# Side-chain changes in a minibinder against a PTS EIIA type-4 domain

The target is a bacterial PTS EIIA type-4 domain-containing protein, and the sequence used here may be just one domain of it. The binding site is largely helical, with hydrophobic side chains bordered by charged ones. The binder is a helical minibinder of 89 residues.

Target sequence: MKYGIVIAHGPLGDAFLKAAKSIMGTDEGLFPLSVTDMSLQEIESRLTSIVNEPCDDVEGIIVMACLRGGSSWNVSAAVAKDRPHVRLVSGLNLAMLLTFLLKRDILSLDELVEEMKKEAAKGITSLQLAG

Starting binder sequence: HRLSEEQLRKLARTFIRAITHSLANARAADGDGAFLRDAAMWILRQFLDLLDDVEAEGQKRAARRQKRALRERAAEVFSPEEIEEVFDQ

Backbone model:
């Protein structure tokens, strides 16, 4: 199974998991990581603990961040560096998360990241007005 | 990269389970029902898009079989207008 870590401010990570569970019936393999009251060292420690979990059924781990850049992104990138089973993606929205859950059992880690990025962007549109 | 028939059946089970769960939850929800029906429709569209890609990549018989099965199952829970919008776009 591929695991997902949702890094977000305040209650946003838990809200993502709640929505996913309401829609999909499961949040198995999803871990929320709220950065609001965590130091960067705490974030690094939590991520490192999750990605180093000695479990033979872990096929890969995708860290999903809402925003690109900043200190929490940089810490997450450092944890993912040199770990071939870990990927980091930004621009998290509901479409990205649902795509992860729907396709994680079939796609390779790299294929899944590309598919998640594609589906997250696909619905970013605006109404075109005549005239 | 071709998907085996077993992989396609696994995807179908995952997508159909998700659609069924979201719709069941929509019926139980007091204020969230429309959103959960919209989510079920979104998942249906994602599976159709996947099957269209599988067909375009050369697995036409397998993709068409899954599309027919999916349309029959979707017609049990979605309106004819919703089915037409998704399948006959």
């Amino acid at each position: 199974m591929k695991y997902g870590i949702v890094i977000a401010h305040g209650p946003l990570g838990d809200a993502f998991l709640k929505a996913a569970k309401s829609i999909m019936g499961t949040d198995e393999g999803l871990f929320p990581l709220s950065v609001t009251d965590m130091s960067l060292q705490e974030i690094e420690s939590r991520l490192t603990s999750i990605v180093n979990e000695p479990c033979d059924d872990v096929e890969g781990i995708i860290v999903m961040a809402c925003l690109r850049g900043g200190s929490s992104w940089n810490v997450s990138a450092a944890v993912a560096k040199d770990r071939p089973h870990v990927r980091l993606v930004s621009g998290l929205n509901l479409a990205m998360l649902l795509t992860f859950l729907l396709k994680r059992d079939i796609l390779s880690l790299d294929e899944l990241v590309e598919e998640m990025k594609k589906e997250a962007a696909k619905g970013i549109t605006s109404l075109q007005l005549a005239g | 990269h071709r998907l085996s028939e077993e992989q396609l059946r696994k995807l179908a089970r995952t997508f159909i389970r998700a659609i069924t769960h979201s719709l069941a939850n929509a019926r139980a929800a007091d204020g969230d029902g429309a959103f959960l029906r919209d989510a079920a429709m979104w998942i249906l569209r994602q599976f159709l898009d996947l099957l269209d890609d599988v067909e375009a990549e050369g697995q036409k018989r397998a993709a068409r079989r899954q599309k027919r099965a999916l349309r029959e199952r979707a017609a049990e829970v979605f309106s004819p207008e919703e089915i037409e919008e998704v399948f006959d776009q």

At the outset, the binder's first helix runs along target Ile106, Leu102 and the stretch from Ser22 to Gly25. Its second helix shares Ser22, Ile23 and Leu102, and also reaches target Leu94, Ala95, Leu98 and Lys122. All structures and binding effects described here are computed, and none has been measured. Each mutant is made from the running best, initially the starting design, and compared with it.

## His1 to Tyr and His21 to Val

Changing binder His1 to Tyr and His21 to Val leaves computed binding about level. In the N-terminal loop, His1 only grazes target Glu111, whereas tyrosine lies against target Leu107. In the first helix, valine keeps the histidine's contacts with target Met24 and Gly25, so these do not seem to require a ring. The starting design remains the running best.

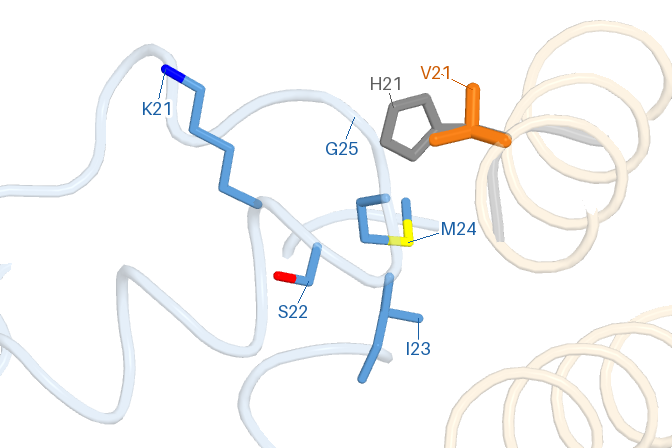
Binder His21 to Val near target Met24 and Gly25, with the old side chain in gray, the new one in orange and target residues in blue. These views use one predicted model apiece and draw its polar contacts as dashes; the discussion ignores those that don't recur across predictions.

## His21 to Phe and Leu36 to His

Binder His21 to Phe together with Leu36 to His is disfavored by the calculation. Phenylalanine adds target Ile23 to the contacts at position 21, but His36, in the second helix, loses Ile23 and keeps only target Ser22. Binder Ser22 trades its packing against Ile23 for a hydrogen bond to that residue's backbone, and binder Phe35 loses target Leu94. A polar ring may suit this hydrophobic patch poorly, although either mutation could be responsible. Neither is kept.

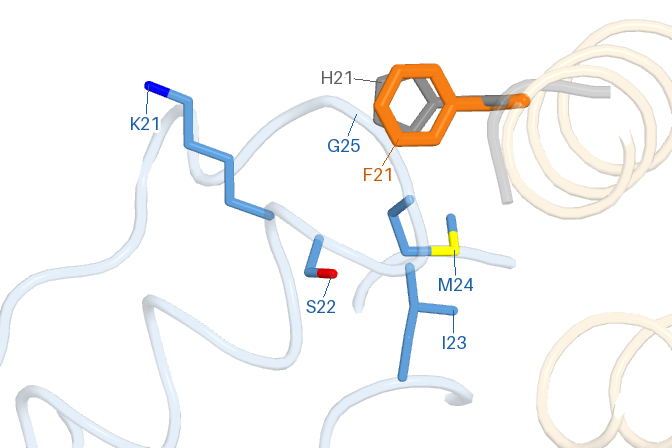
Binder His21 to Phe beside target Ile23, Met24 and Gly25.

## Gln46 to Arg

When binder Gln46 becomes Arg, computed binding goes up. From the second helix, glutamine makes only marginal contact with target Glu119, while the longer, positively charged arginine forms a salt bridge with it. That pairing apparently outweighs the like charge of target Lys122 nearby. This mutant becomes the running best.

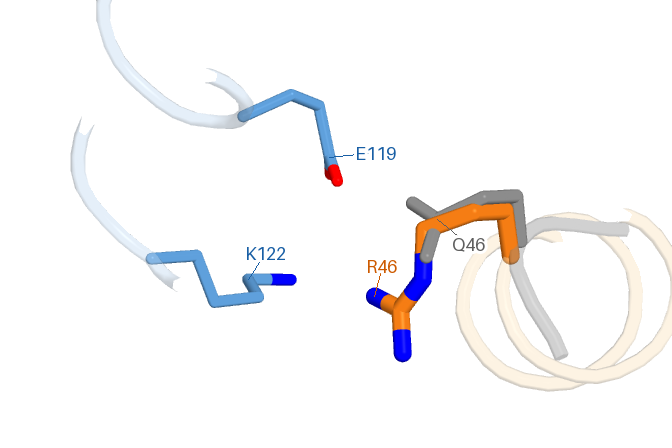
Binder Gln46 to Arg with target Glu119 and Lys122.

## Gln7 to Glu and Ile43 to Leu

Combining binder Gln7 to Glu with Ile43 to Leu gives a predicted gain. Both keep their partners: position 7 in the first helix rests against target Ile106, and position 43 in the second against target Leu102. Binder His1 also settles against target Glu111. Leucine's different branching may fit Leu102 better, but the contacts do not show which mutation matters. Both are carried forward.

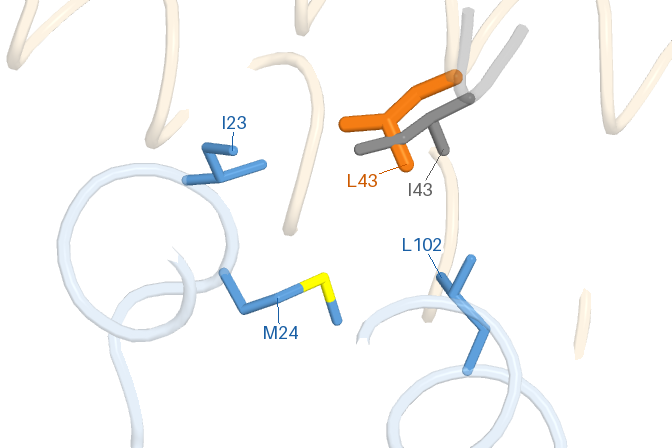
Binder Ile43 to Leu among target Ile23, Met24 and Leu102.

## Glu7 to Gln and His21 to Tyr

Returning binder Glu7 to Gln while changing His21 to Tyr is predicted to be tolerated, with no clear change. Glutamine still meets target Ile106. Tyrosine covers target Ser22, Met24 and Gly25, but lacks the hydrogen bond that His21 makes to the Ser22 backbone in the running best. Unless the two effects cancel, neither that bond nor the charge at position 7 is critical. The running best is unchanged.

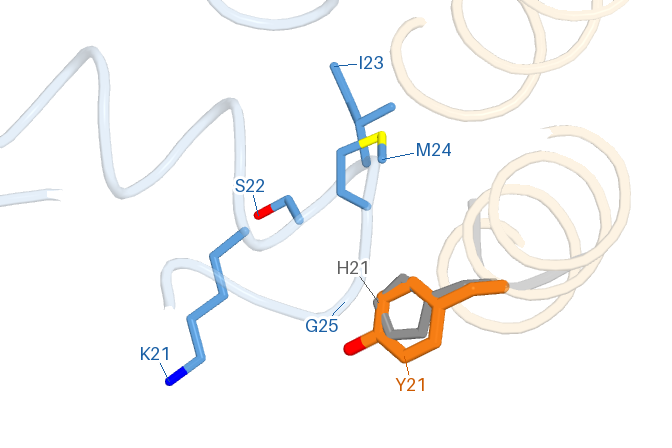
Binder His21 to Tyr beside target Ser22, Met24 and Gly25.

## Arg46 to Trp and Leu50 to Lys

Binder Arg46 to Trp paired with Leu50 to Lys brings a large predicted loss. The model no longer places the binder reliably, so the new contacts are unknown. Tryptophan cannot form the salt bridge to target Glu119, and lysine puts a positive charge where Leu50 brushes target Lys103. Either could contribute, and both are discarded.

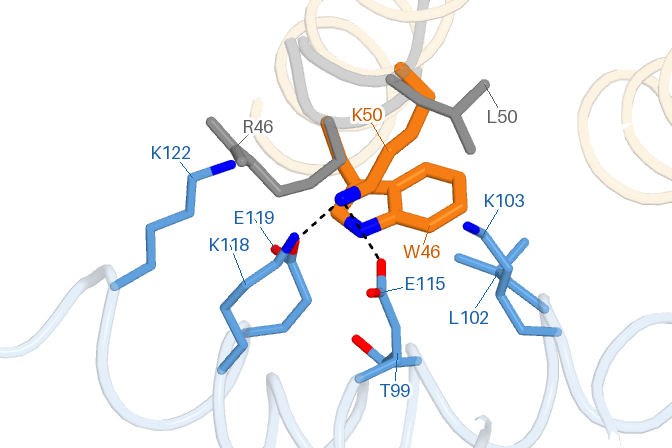
Binder Arg46 to Trp and Leu50 to Lys, with target residues including Lys103, Glu119 and Lys122.

## Ile83 to Val

Shortening binder Ile83 to Val makes little difference to computed binding. The position is in the fourth helix, and neither side chain has a persistent contact with the target, which probably explains the indifference. Ile83 stays.

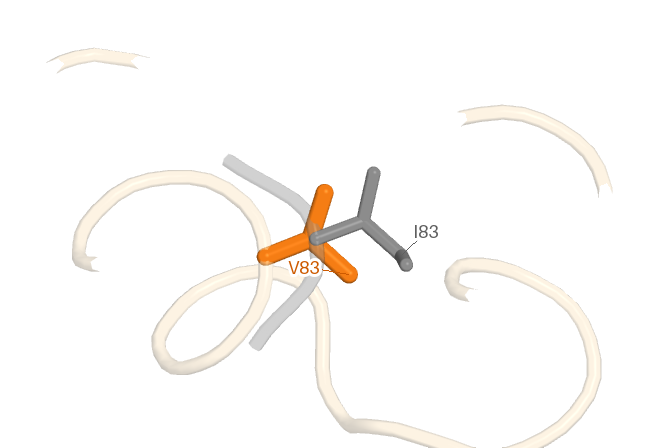
Binder Ile83 to Val, with no target residue near enough to be drawn.

## Phe15 to Ser

Replacing binder Phe15 with Ser is predicted to be severely damaging. The phenyl ring lies against target Leu102, which the small, polar serine hardly reaches. Elsewhere in the first helix, Leu11 loses target Ile106 and binder Ser22 loses target Ile23. This suggests that a bulky side chain here helps seat the whole helix, and Phe15 is retained.

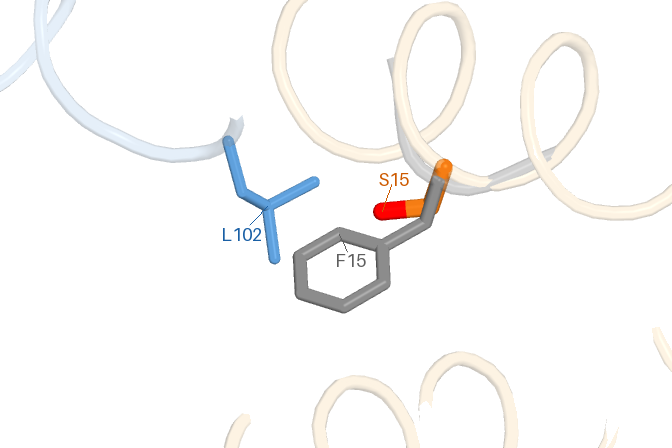
Binder Phe15 to Ser opposite target Leu102.

## Glu7 to Met and Ser22 to Val

With binder Glu7 changed to Met and binder Ser22 to Val, computed binding goes down sharply. The new residues still touch target Ile106 and Ile23, respectively. However, binder Asn25 loses its hydrogen bond to the backbone of target Ser22, Leu36 loses target Ile23, and His1 loses target Glu111. Branched valine may crowd the place where both binder helices meet Ile23, though methionine's part cannot be separated out. The pair is dropped.

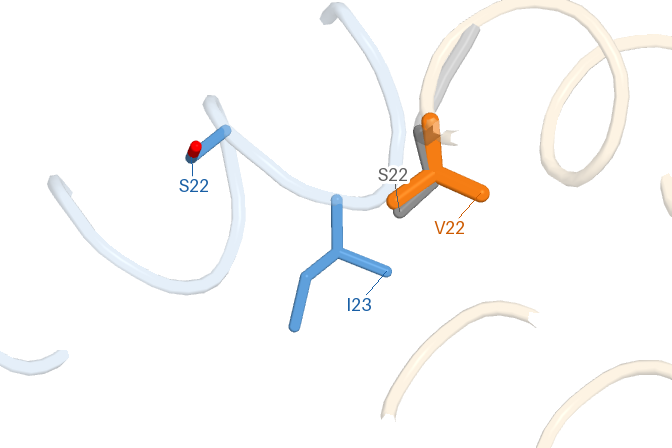
Binder Ser22 to Val next to target Ser22 and Ile23.

## Ala18 to Leu and Leu50 to His

The calculation strongly disfavors binder Ala18 to Leu combined with Leu50 to His. No dependable bound arrangement emerges, leaving the cause uncertain. Ala18, in the first helix, already contacts target Met24 with just a methyl group, so leucine may not fit. Alternatively, Leu50 may matter more than its faint target contact implies, since both mutants that replace it lose a reliable placement. Neither mutation is adopted.

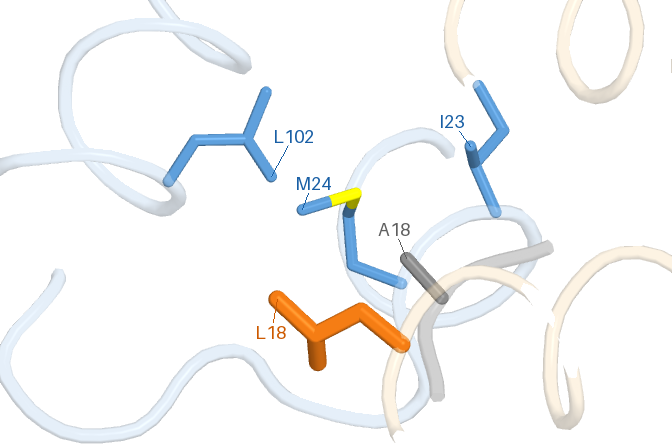
Binder Ala18 to Leu among target Ile23, Met24 and Leu102.

## Leu36 to Val

Binder Leu36 to Val is expected to hurt binding. Leucine spans target Ser22 and Ile23, while the shorter valine only skims Ser22. Binder Leu11 also loses target Lys103 and Ile106, and a new hydrogen bond from binder His21 to the backbone of target Lys21 does not appear to compensate. Valine, like histidine earlier, misses Ile23, suggesting that leucine's reach counts as well as its hydrophobicity. Leu36 is kept.

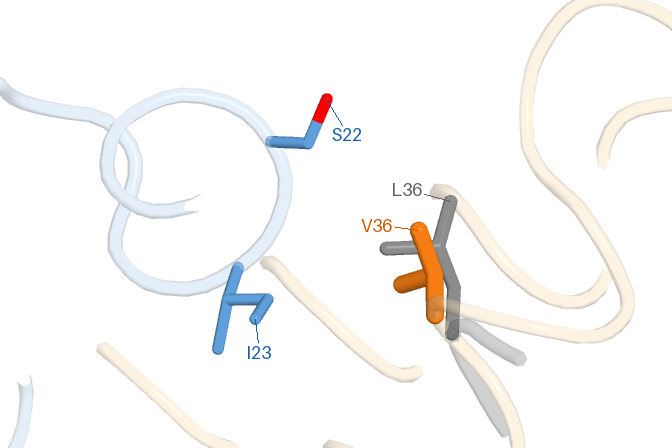
Binder Leu36 to Val facing target Ser22 and Ile23.

## Leu11 to Ser

A predicted loss follows the mutation of binder Leu11 to Ser. Leucine touches target Lys103 and Ile106, but serine retains only Ile106. Binder Glu7 also loses Ile106, while Leu3 gains it. The smaller, polar residue probably buries less of this surface, and the running best stands.

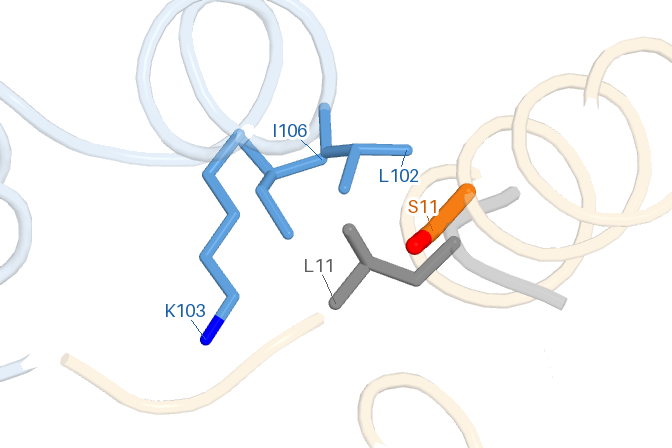
Binder Leu11 to Ser near target Leu102, Lys103 and Ile106.

## Glu7 to Trp and Phe15 to Tyr

Computed binding goes down when binder Glu7 becomes Trp and Phe15 becomes Tyr. Tryptophan still meets target Ile106 and tyrosine still meets target Leu102, but binder Leu11, between them, loses target Lys103. The added bulk may shift the helix, although the contacts do not single out either mutation. This mutant is set aside.

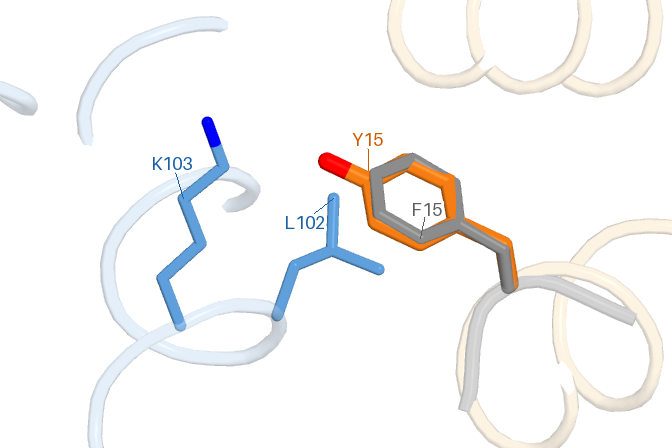
Binder Phe15 to Tyr beside target Leu102 and Lys103.

## Asn25 to Ser and Phe35 to Leu

Together, binder Asn25 to Ser and Phe35 to Leu are predicted to be damaging. Serine preserves the first helix's hydrogen bond to the backbone of target Ser22. In the second helix, Phe35 bridges target Ile23 and Leu94, whereas leucine holds neither. Binder Leu36 loses Ile23 too, while His21 gains a hydrogen bond to the backbone of target Lys21. The missing ring is the likelier cause, though it is not tested alone. Both original residues stay.

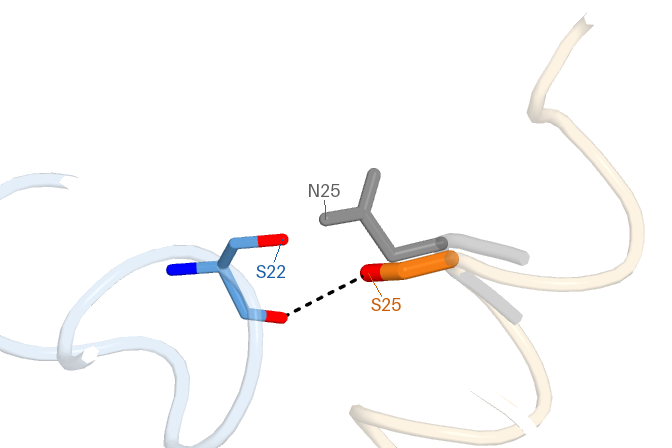
Binder Asn25 to Ser near target Ser22.

## Lys10 to Arg

The calculation shows no clear preference when binder Lys10 becomes Arg. From the first helix, lysine lies against target Asp105 and Ile106. Arginine keeps Ile106 and hydrogen-bonds to the Asp105 backbone. Both side chains are long and positive, and they appear to serve equally well, so Lys10 remains.

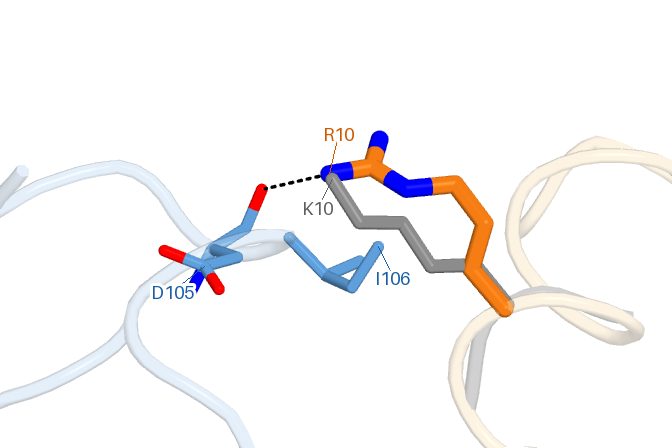
Binder Lys10 to Arg with target Asp105 and Ile106.

## His1 to Arg and Phe15 to Tyr

Binder His1 to Arg combined with Phe15 to Tyr is predicted to be advantageous. His1 rests against target Leu107 and Glu111, whereas arginine forms a salt bridge with Glu111 and a hydrogen bond to the backbone of target Ile106. Tyr15 preserves the aromatic contact with target Leu102. Arginine's new interactions are the more plausible source of the gain, but neither mutation is isolated. Tyr15 also appears in the disfavored Trp7 mutant, so its own effect is unresolved. Both mutations enter the running best.

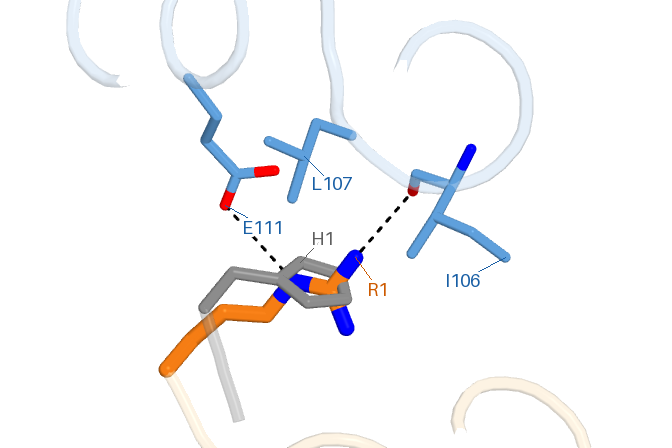
Binder His1 to Arg with target Ile106, Leu107 and Glu111.

## The final design

The best design overall carries His1 to Arg, Gln7 to Glu, Phe15 to Tyr, Ile43 to Leu and Gln46 to Arg. Its computed binding is far above that of the starting design, and its interface is modelled with confidence.

Final binder sequence: RRLSEEELRKLARTYIRAITHSLANARAADGDGAFLRDAAMWLLRRFLDLLDDVEAEGQKRAARRQKRALRERAAEVFSPEEIEEVFDQ

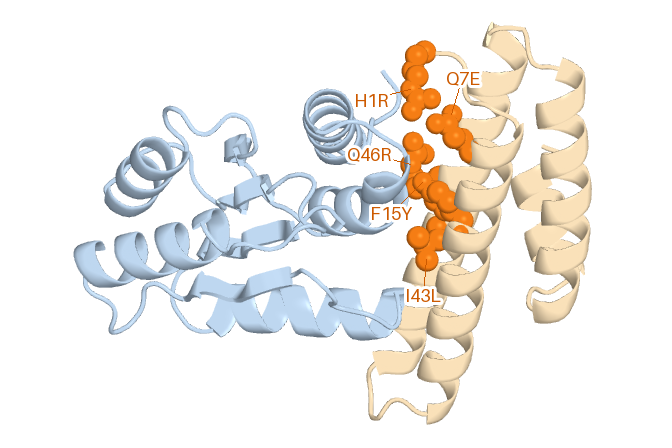
The final complex, with the target in pale blue, the binder in pale orange and side chains that differ from the start as orange spheres.

## What the predictions favor against this target

The predictions favor close hydrophobic coverage of target Ile23, Leu102 and Ile106. On the binder, this means an aromatic ring at position 15, leucine at 11 and 36, and probably phenylalanine at 35 and leucine at 43. Binder Thr14, Ala39 and Trp42 complete this surface but are never varied.

Around that core, the calculation favors arginine opposite target glutamates: at binder position 46 for Glu119 and, less certainly, at position 1 for Glu111. Binder Asp49, also untested, pairs with target Lys122. Position 10 accepts lysine or arginine, and position 21 appears to accept histidine, valine or tyrosine.

Shrinking the side chain at binder position 11, 15 or 36 is expected to hurt. Enlarging Ala18 or Ser22, placing methionine or tryptophan at position 7, and replacing Leu50 with lysine or histidine also look risky, although each of these warnings rests on paired mutations.